Shaping an antibody Fv against a halobacterial output domain

The target is a halobacterial output domain-containing protein from Haloferacales, possibly just one domain of it: MKTHTFDWKSGSEPSVAIVTAVADTVDKSPSLLPPLQQYIEVDSIDTLLLDSAENGRVIQLSFTYAKTDVTVTSDGYGVVEYGP

The starting binder is an antibody Fv: VH: DVQLQESGPSLVKPSQTLSLTCSVTGDFDSRISWSWIRKFPGNRLEYMGYVAYVGILKYNPSLKSRISITRDTSKNQYYLDLNSVTTEDTATYYCANRNGDYWGQGTLVTVSA VL: DIVLTQSPATLSVTPGNSVSLSCRASQSVYSRLHWYQQKSHESPRLLIKYASTLESGIPSRFSGSGSGTDFTLSINSVETEDFGMYFCQQSRQSPRTFGGGTKLEIK

The predicted pose of the binder on its target:
């Protein structure tokens, strides 16, 4: 089990931060990962997280992507879990 | 500093594909996302879409299946293809980073028979 | 799509006077509203990001205010170099959209 925490508030959209963190966790170039937009509705996730962070609403989203388990929260943090 | 330059044809015939290149040079973070924006006659701006360095794409739904944005990260080049153009696609086309800090000079593309 | 309505369409001002430009959104964009200037034959130039944050290198006579649906760009003591088009742009929802613009011209 490999666990990687990341911050999605510090620059790019949450979706970009998610793919970056997953790529780092699995030690691959982002270009070698399947496109995130095939797994989740990227525009909706970005809007939801950014709106919730700005209005103080507490939310947590979890999903599987590129054989990892991804959890993100409206406070700006995320966790990627990989492997047995 | 970062410099963006659009290149491609200035005249395209109706029903053809409009193809533009954005070349990015200078001292920039290669992990930046890049957008295409166009300005129609009459000063109306339209955000066409963007591509992130990680491969995420977001297109304006009004352009739906006509638009394709791709990249060659080894050349720091970003591409716009707009299919099946009509005279209503006549505009000045800009590439810019997603945050709007850097813009190319723009290239006027006229769609005319 | 989120529609941004800018008013007035044209604003005539004598240099040295102050002006305010309005941008109204069809639904809340929180603070994700940005202001651009575009002079003739130039590319857009970012002035204000996130409603009120002045972009680096922009003169302090420019300021922005508002949140939700109502936003204002203010220019204190307009200078001759300020004449041109001003656009607001929202980044809350895809597609990002621009307002129709306000032309600032010499009176």

The site is mostly helical. It includes a largely nonpolar patch around V16, V19 and P30, an acidic stretch with D43, D46, D51 and E54, and a loop bearing S12 and E13. Binder residues carry H: (heavy) or L: (light), target residues have no prefix, and numbering is sequential along each chain. All structures and binding outcomes here are computer predictions, not measurements. Each design builds on the current lead and is compared with it.

H:R98 rests against E13, while L:Y30 lies on D51 and E54 and hydrogen-bonds to N55. Should H:R98Y with L:Y30H be considered a gain-of-binding variant? No, it is predicted to lose a great deal. No reliable bound structure emerges, and either replacement could be responsible.

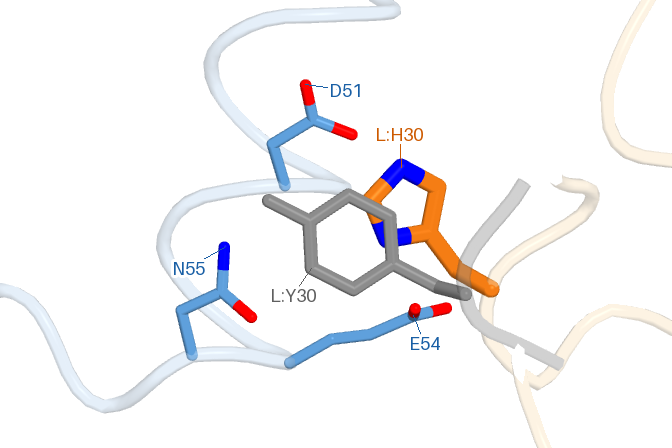
L:Y30H near D51, E54 and N55, with the old side chain gray, the new one orange and target residues blue. Each close-up shows one of several predicted models, with close polar atoms joined by dashes; the text follows the consensus of the predictions, so the two can differ.

H:L57 grazes Q37, and L:S94 sits against D43. How do H:L57T and L:S94D together change affinity? The prediction falls sharply, with no dependable placement on the target. Aspartate beside D43 would bring like charges together, a plausible cause that this pair cannot isolate.

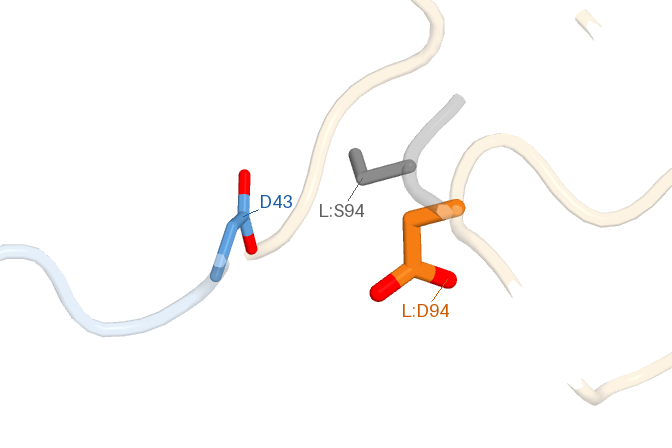
L:S94D beside D43.

How is binding affected by L:S94T, at that same contact with D43? Positively, in the prediction, and this design becomes the current lead. Threonine keeps the packing and adds a hydrogen bond to D43, perhaps because its methyl group helps orient the hydroxyl.

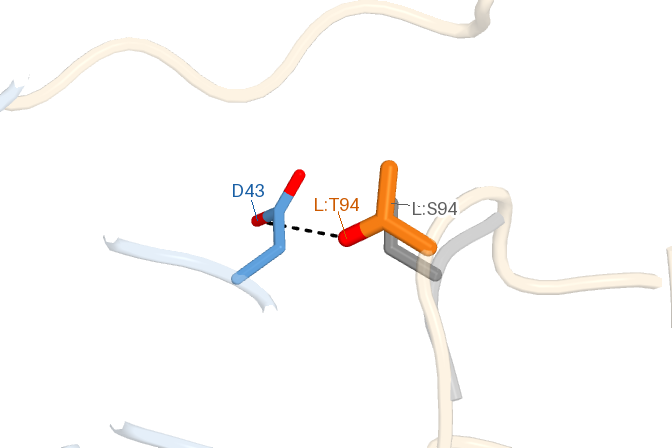
L:S94T beside D43.

H:V54 nestles against V16, V19 and P30. Does H:V54I strengthen or weaken the complex? It greatly weakens the modelled complex, leaving no trustworthy arrangement. Isoleucine is only one carbon larger, which suggests a spot with little spare room.

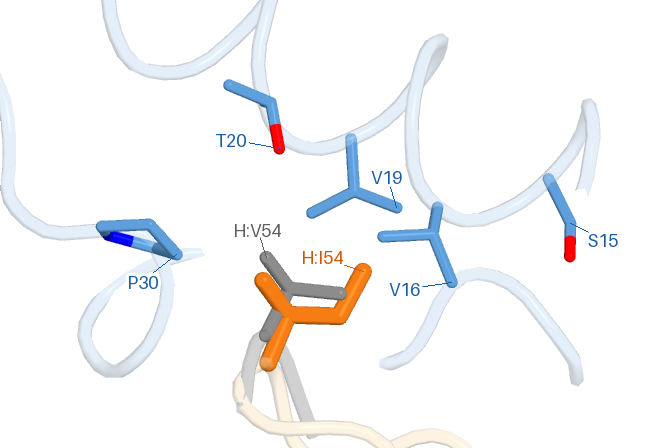
H:V54I among S15, V16, V19, T20 and P30.

L:R92 forms a salt bridge with D51 and a backbone hydrogen bond to T47. Is L:R92K a gain-of-binding variant? No, predicted binding drops. Lysine keeps the salt bridge, but the T47 bond goes and contacts shift elsewhere, with H:K58 losing its bridge to E13. Arginine's shape seems to matter as well as its charge.

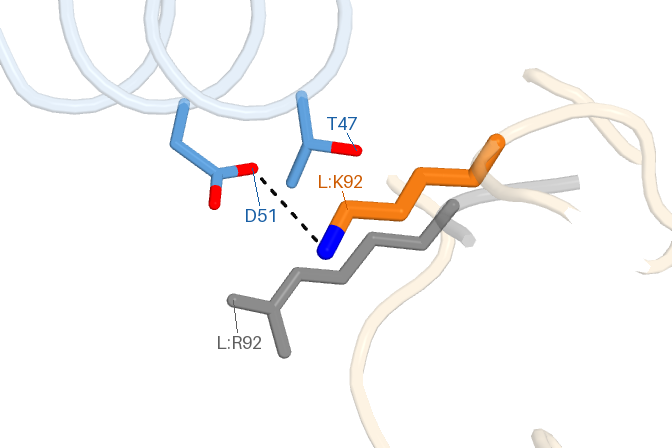
L:R92K near T47 and D51.

H:L57 still skims Q37, and L:T94 hydrogen-bonds to D43. What does H:L57T with L:T94S do to affinity? It probably lowers it, going by the prediction. H:T57 still skims Q37, but serine loses the hydrogen bond, consistent with the earlier preference for threonine. This design does stay in place with H:T57, casting more suspicion on L:S94D in the earlier pair.

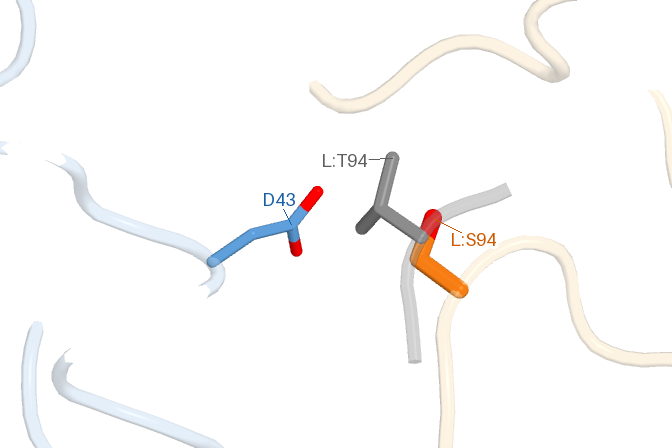
L:T94S beside D43.

L:R32 lies against L50 and D51 and makes salt bridges with D51 and E54. How does binding respond to L:R32Q? Very negatively, by computation, and the Fv finds no convincing position. Neutral, shorter glutamine cannot form those bridges, so they are probably a main anchor.

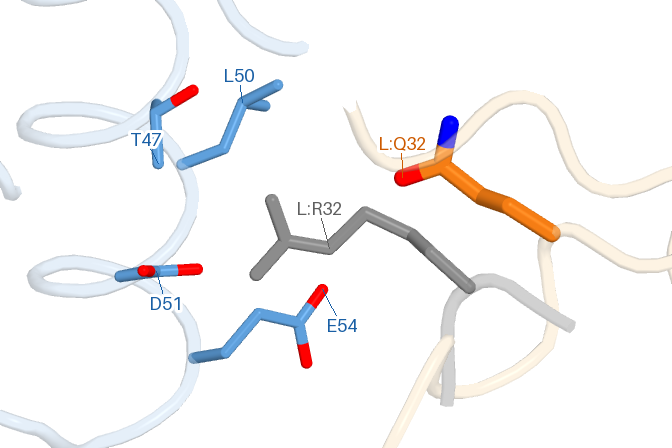
L:R32Q near T47, L50, D51 and E54.

H:Y50 hydrogen-bonds to E13, as L:T94 does to D43. Do H:Y50H and L:T94E strengthen or weaken the complex? They are predicted to weaken it severely, and the bound arrangement becomes uncertain. An acid facing D43 is again a suspect, though histidine may also fall short of E13.

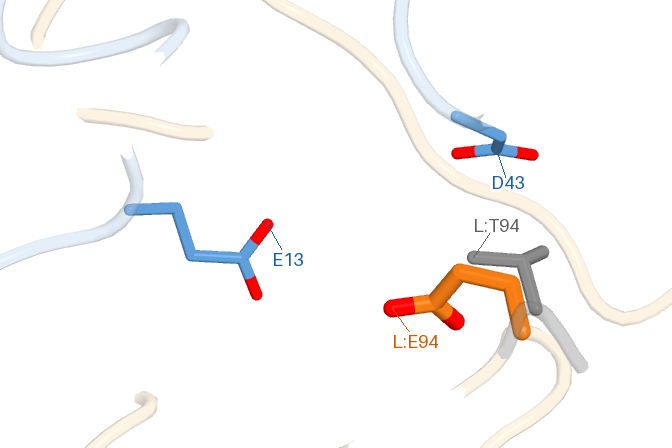
L:T94E with E13 and D43.

L:S31 hydrogen-bonds to E54. Does L:S31T count as a gain-of-binding variant? No, predicted binding is about the same, and the current lead stays. Threonine keeps the bond, and its methyl group apparently adds little here.

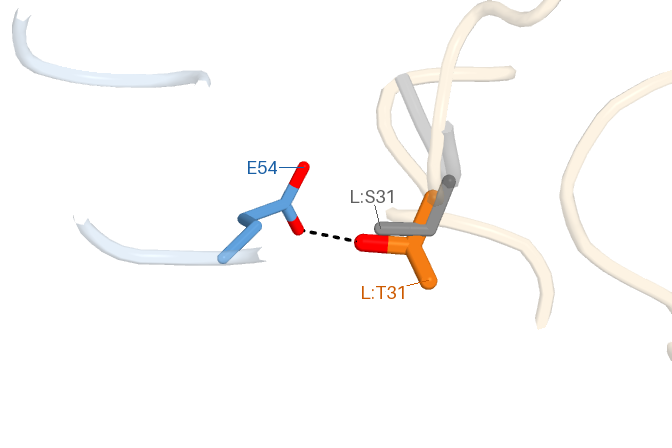
L:S31T beside E54.

With H:Y50 bonded to E13 and H:L57 brushing Q37, how do H:Y50W and H:L57F change affinity? They raise the predicted affinity, and both pass into the current lead. Tryptophan trades the hydrogen bond for packing on E13 and V16, while phenylalanine still only brushes Q37.

Elsewhere, H:A52 meets V16, H:I56 reaches L36 and L:S31 adds a backbone hydrogen bond to E54, although L:R92 loses its T47 bond and L:T94 its packing on D43. Fuller coverage of the nonpolar patch may explain the gain, but neither replacement can take sole credit.

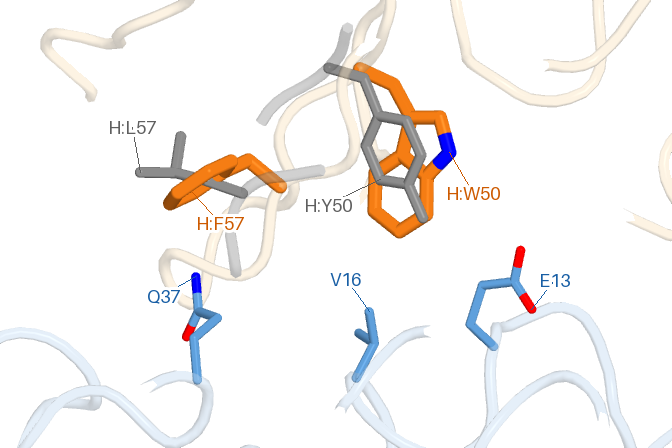
H:Y50W and H:L57F with E13, V16 and Q37.

H:F57 makes only that glancing contact with Q37. How is binding affected by H:F57S? Negatively, in the prediction. Serine grazes Q37 too, so the local contact does not explain the drop. The distant backbone bond from L:S31 to E54 disappears, hinting at an indirect effect on how the Fv sits.

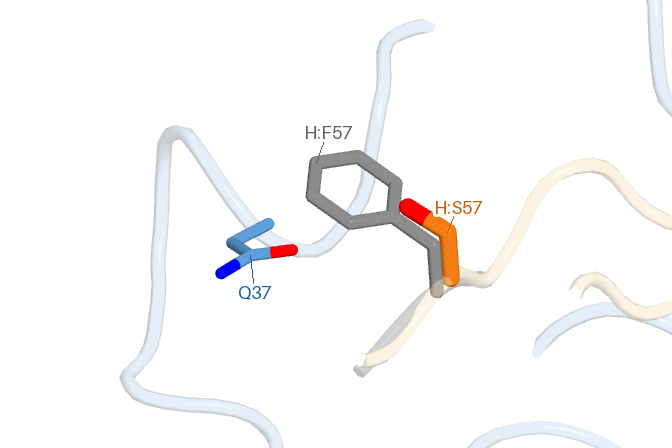
H:F57S near Q37.

H:A52 touches V16, and L:S31 holds E54 through hydrogen bonds. Does H:A52M with L:S31G make the complex stronger or weaker? Much weaker in the model, with no credible bound structure. Methionine may crowd V16, or glycine may cost a useful hydroxyl and loosen its loop.

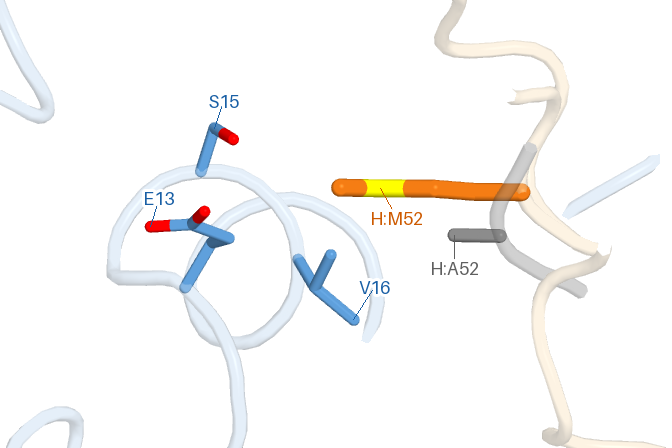
H:A52M near E13, S15 and V16.

H:I56 is surrounded by S15, V16, V19, L36 and V42, while L:Y30 lies across D51, E54 and N55. Should H:I56N with L:Y30W be considered a gain-of-binding variant? No, the predicted loss is large, and the Fv has no reliable placement. A polar amide is likely a poor match for those greasy neighbors, though the bulkier tryptophan could also contribute.

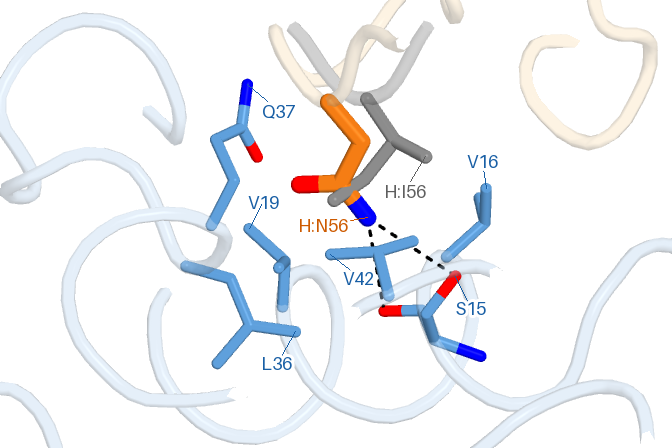
H:I56N among S15, V16, V19, L36, Q37 and V42.

H:Y53 now leans on P30, and H:F57 skims Q37. How do H:Y53D and H:F57S alter affinity? They leave the prediction roughly unchanged, and neither is kept. Aspartate makes no lasting target contact, and serine still skims Q37. The tyrosine thus looks dispensable here, but the contacts do not explain why the cost of H:F57S alone fails to reappear.

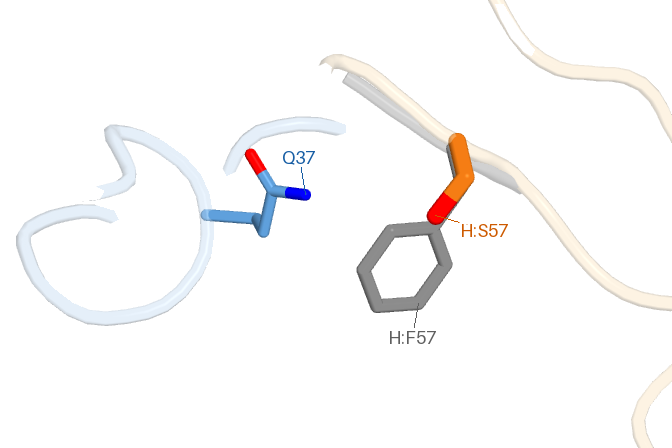
H:F57S near Q37.

H:S33 has no consistent target contact, while H:R98 forms a salt bridge with E13 and hydrogen-bonds to the backbone of G11. What happens to binding with H:S33N and H:R98L? It improves in the prediction, and this design becomes the current lead. Asparagine just reaches S12 and V16, and leucine lightly touches S12 and E13. These faint contacts do not account for the gain.

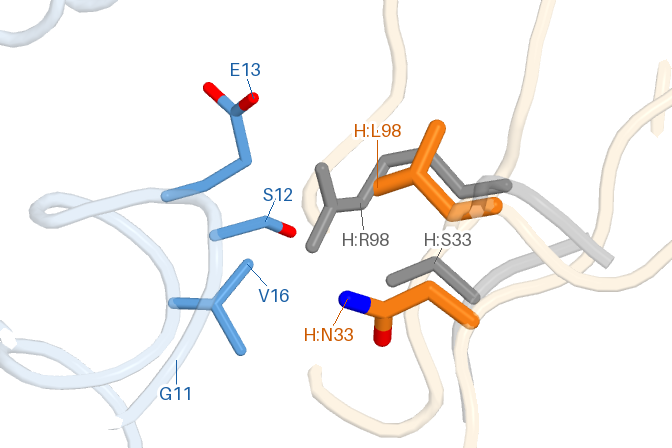
H:R98L and H:S33N with G11, S12, E13 and V16.

H:L98 only brushes S12 and E13. Does H:L98R strengthen or weaken the complex? It weakens the modelled complex, even though arginine packs on S12 and E13 and restores the E13 salt bridge. With H:N33 present, leucine is therefore preferred. Perhaps E13, already served by H:K58 and L:R96, cannot repay the cost of stripping water from another charge.

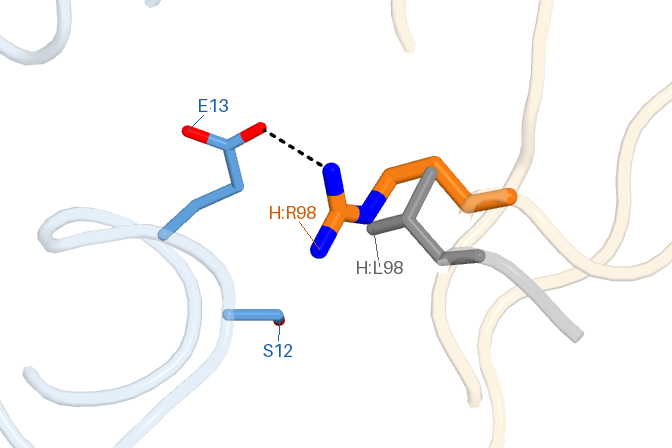
H:L98R near S12 and E13.

The best design carries H:S33N, H:Y50W, H:L57F, H:R98L and L:S94T. Its predicted binding is far better than the start's, and its modelled interface is moderately confident.

Its sequence is: VH: DVQLQESGPSLVKPSQTLSLTCSVTGDFDSRINWSWIRKFPGNRLEYMGWVAYVGIFKYNPSLKSRISITRDTSKNQYYLDLNSVTTEDTATYYCANLNGDYWGQGTLVTVSA VL: DIVLTQSPATLSVTPGNSVSLSCRASQSVYSRLHWYQQKSHESPRLLIKYASTLESGIPSRFSGSGSGTDFTLSINSVETEDFGMYFCQQSRQTPRTFGGGTKLEIK

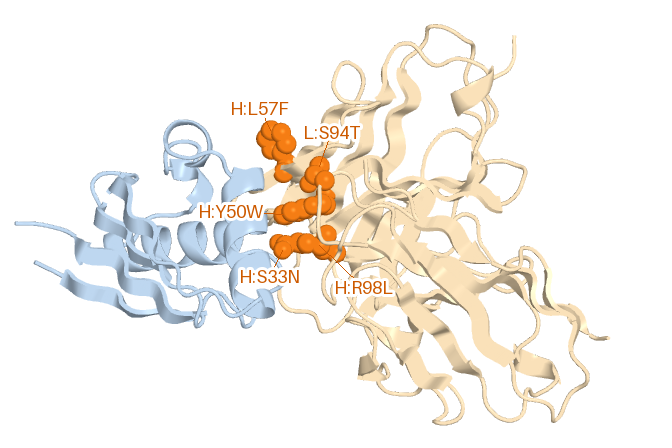
The whole final complex, with the target pale blue, the binder pale orange and side chains that differ from the start as orange spheres.

The predictions favor a close nonpolar fit over V16 and its neighbors, supplied by H:W50, H:A52, H:V54 and H:I56 in the second heavy-chain binding loop. They argue against enlarging H:V54 and, less directly, against bulk at H:52 or polarity at H:56. Phenylalanine is the favored choice at H:57 despite its scant contact.

Along the acidic surface, they favor keeping arginine at L:32 for D51 and E54, arginine at L:92 for D51, H:K58 for E13, D43 and D46, and L:R96 for E13. Small hydroxyl side chains suit the neighboring positions: serine or threonine at L:31, and threonine at L:94, where acids are best avoided. L:Y30 is worth retaining, although it was only replaced in pairs. More positive charge is not always favored, since beside the S12 and E13 loop the predictions prefer leucine at H:98, accompanied by H:N33.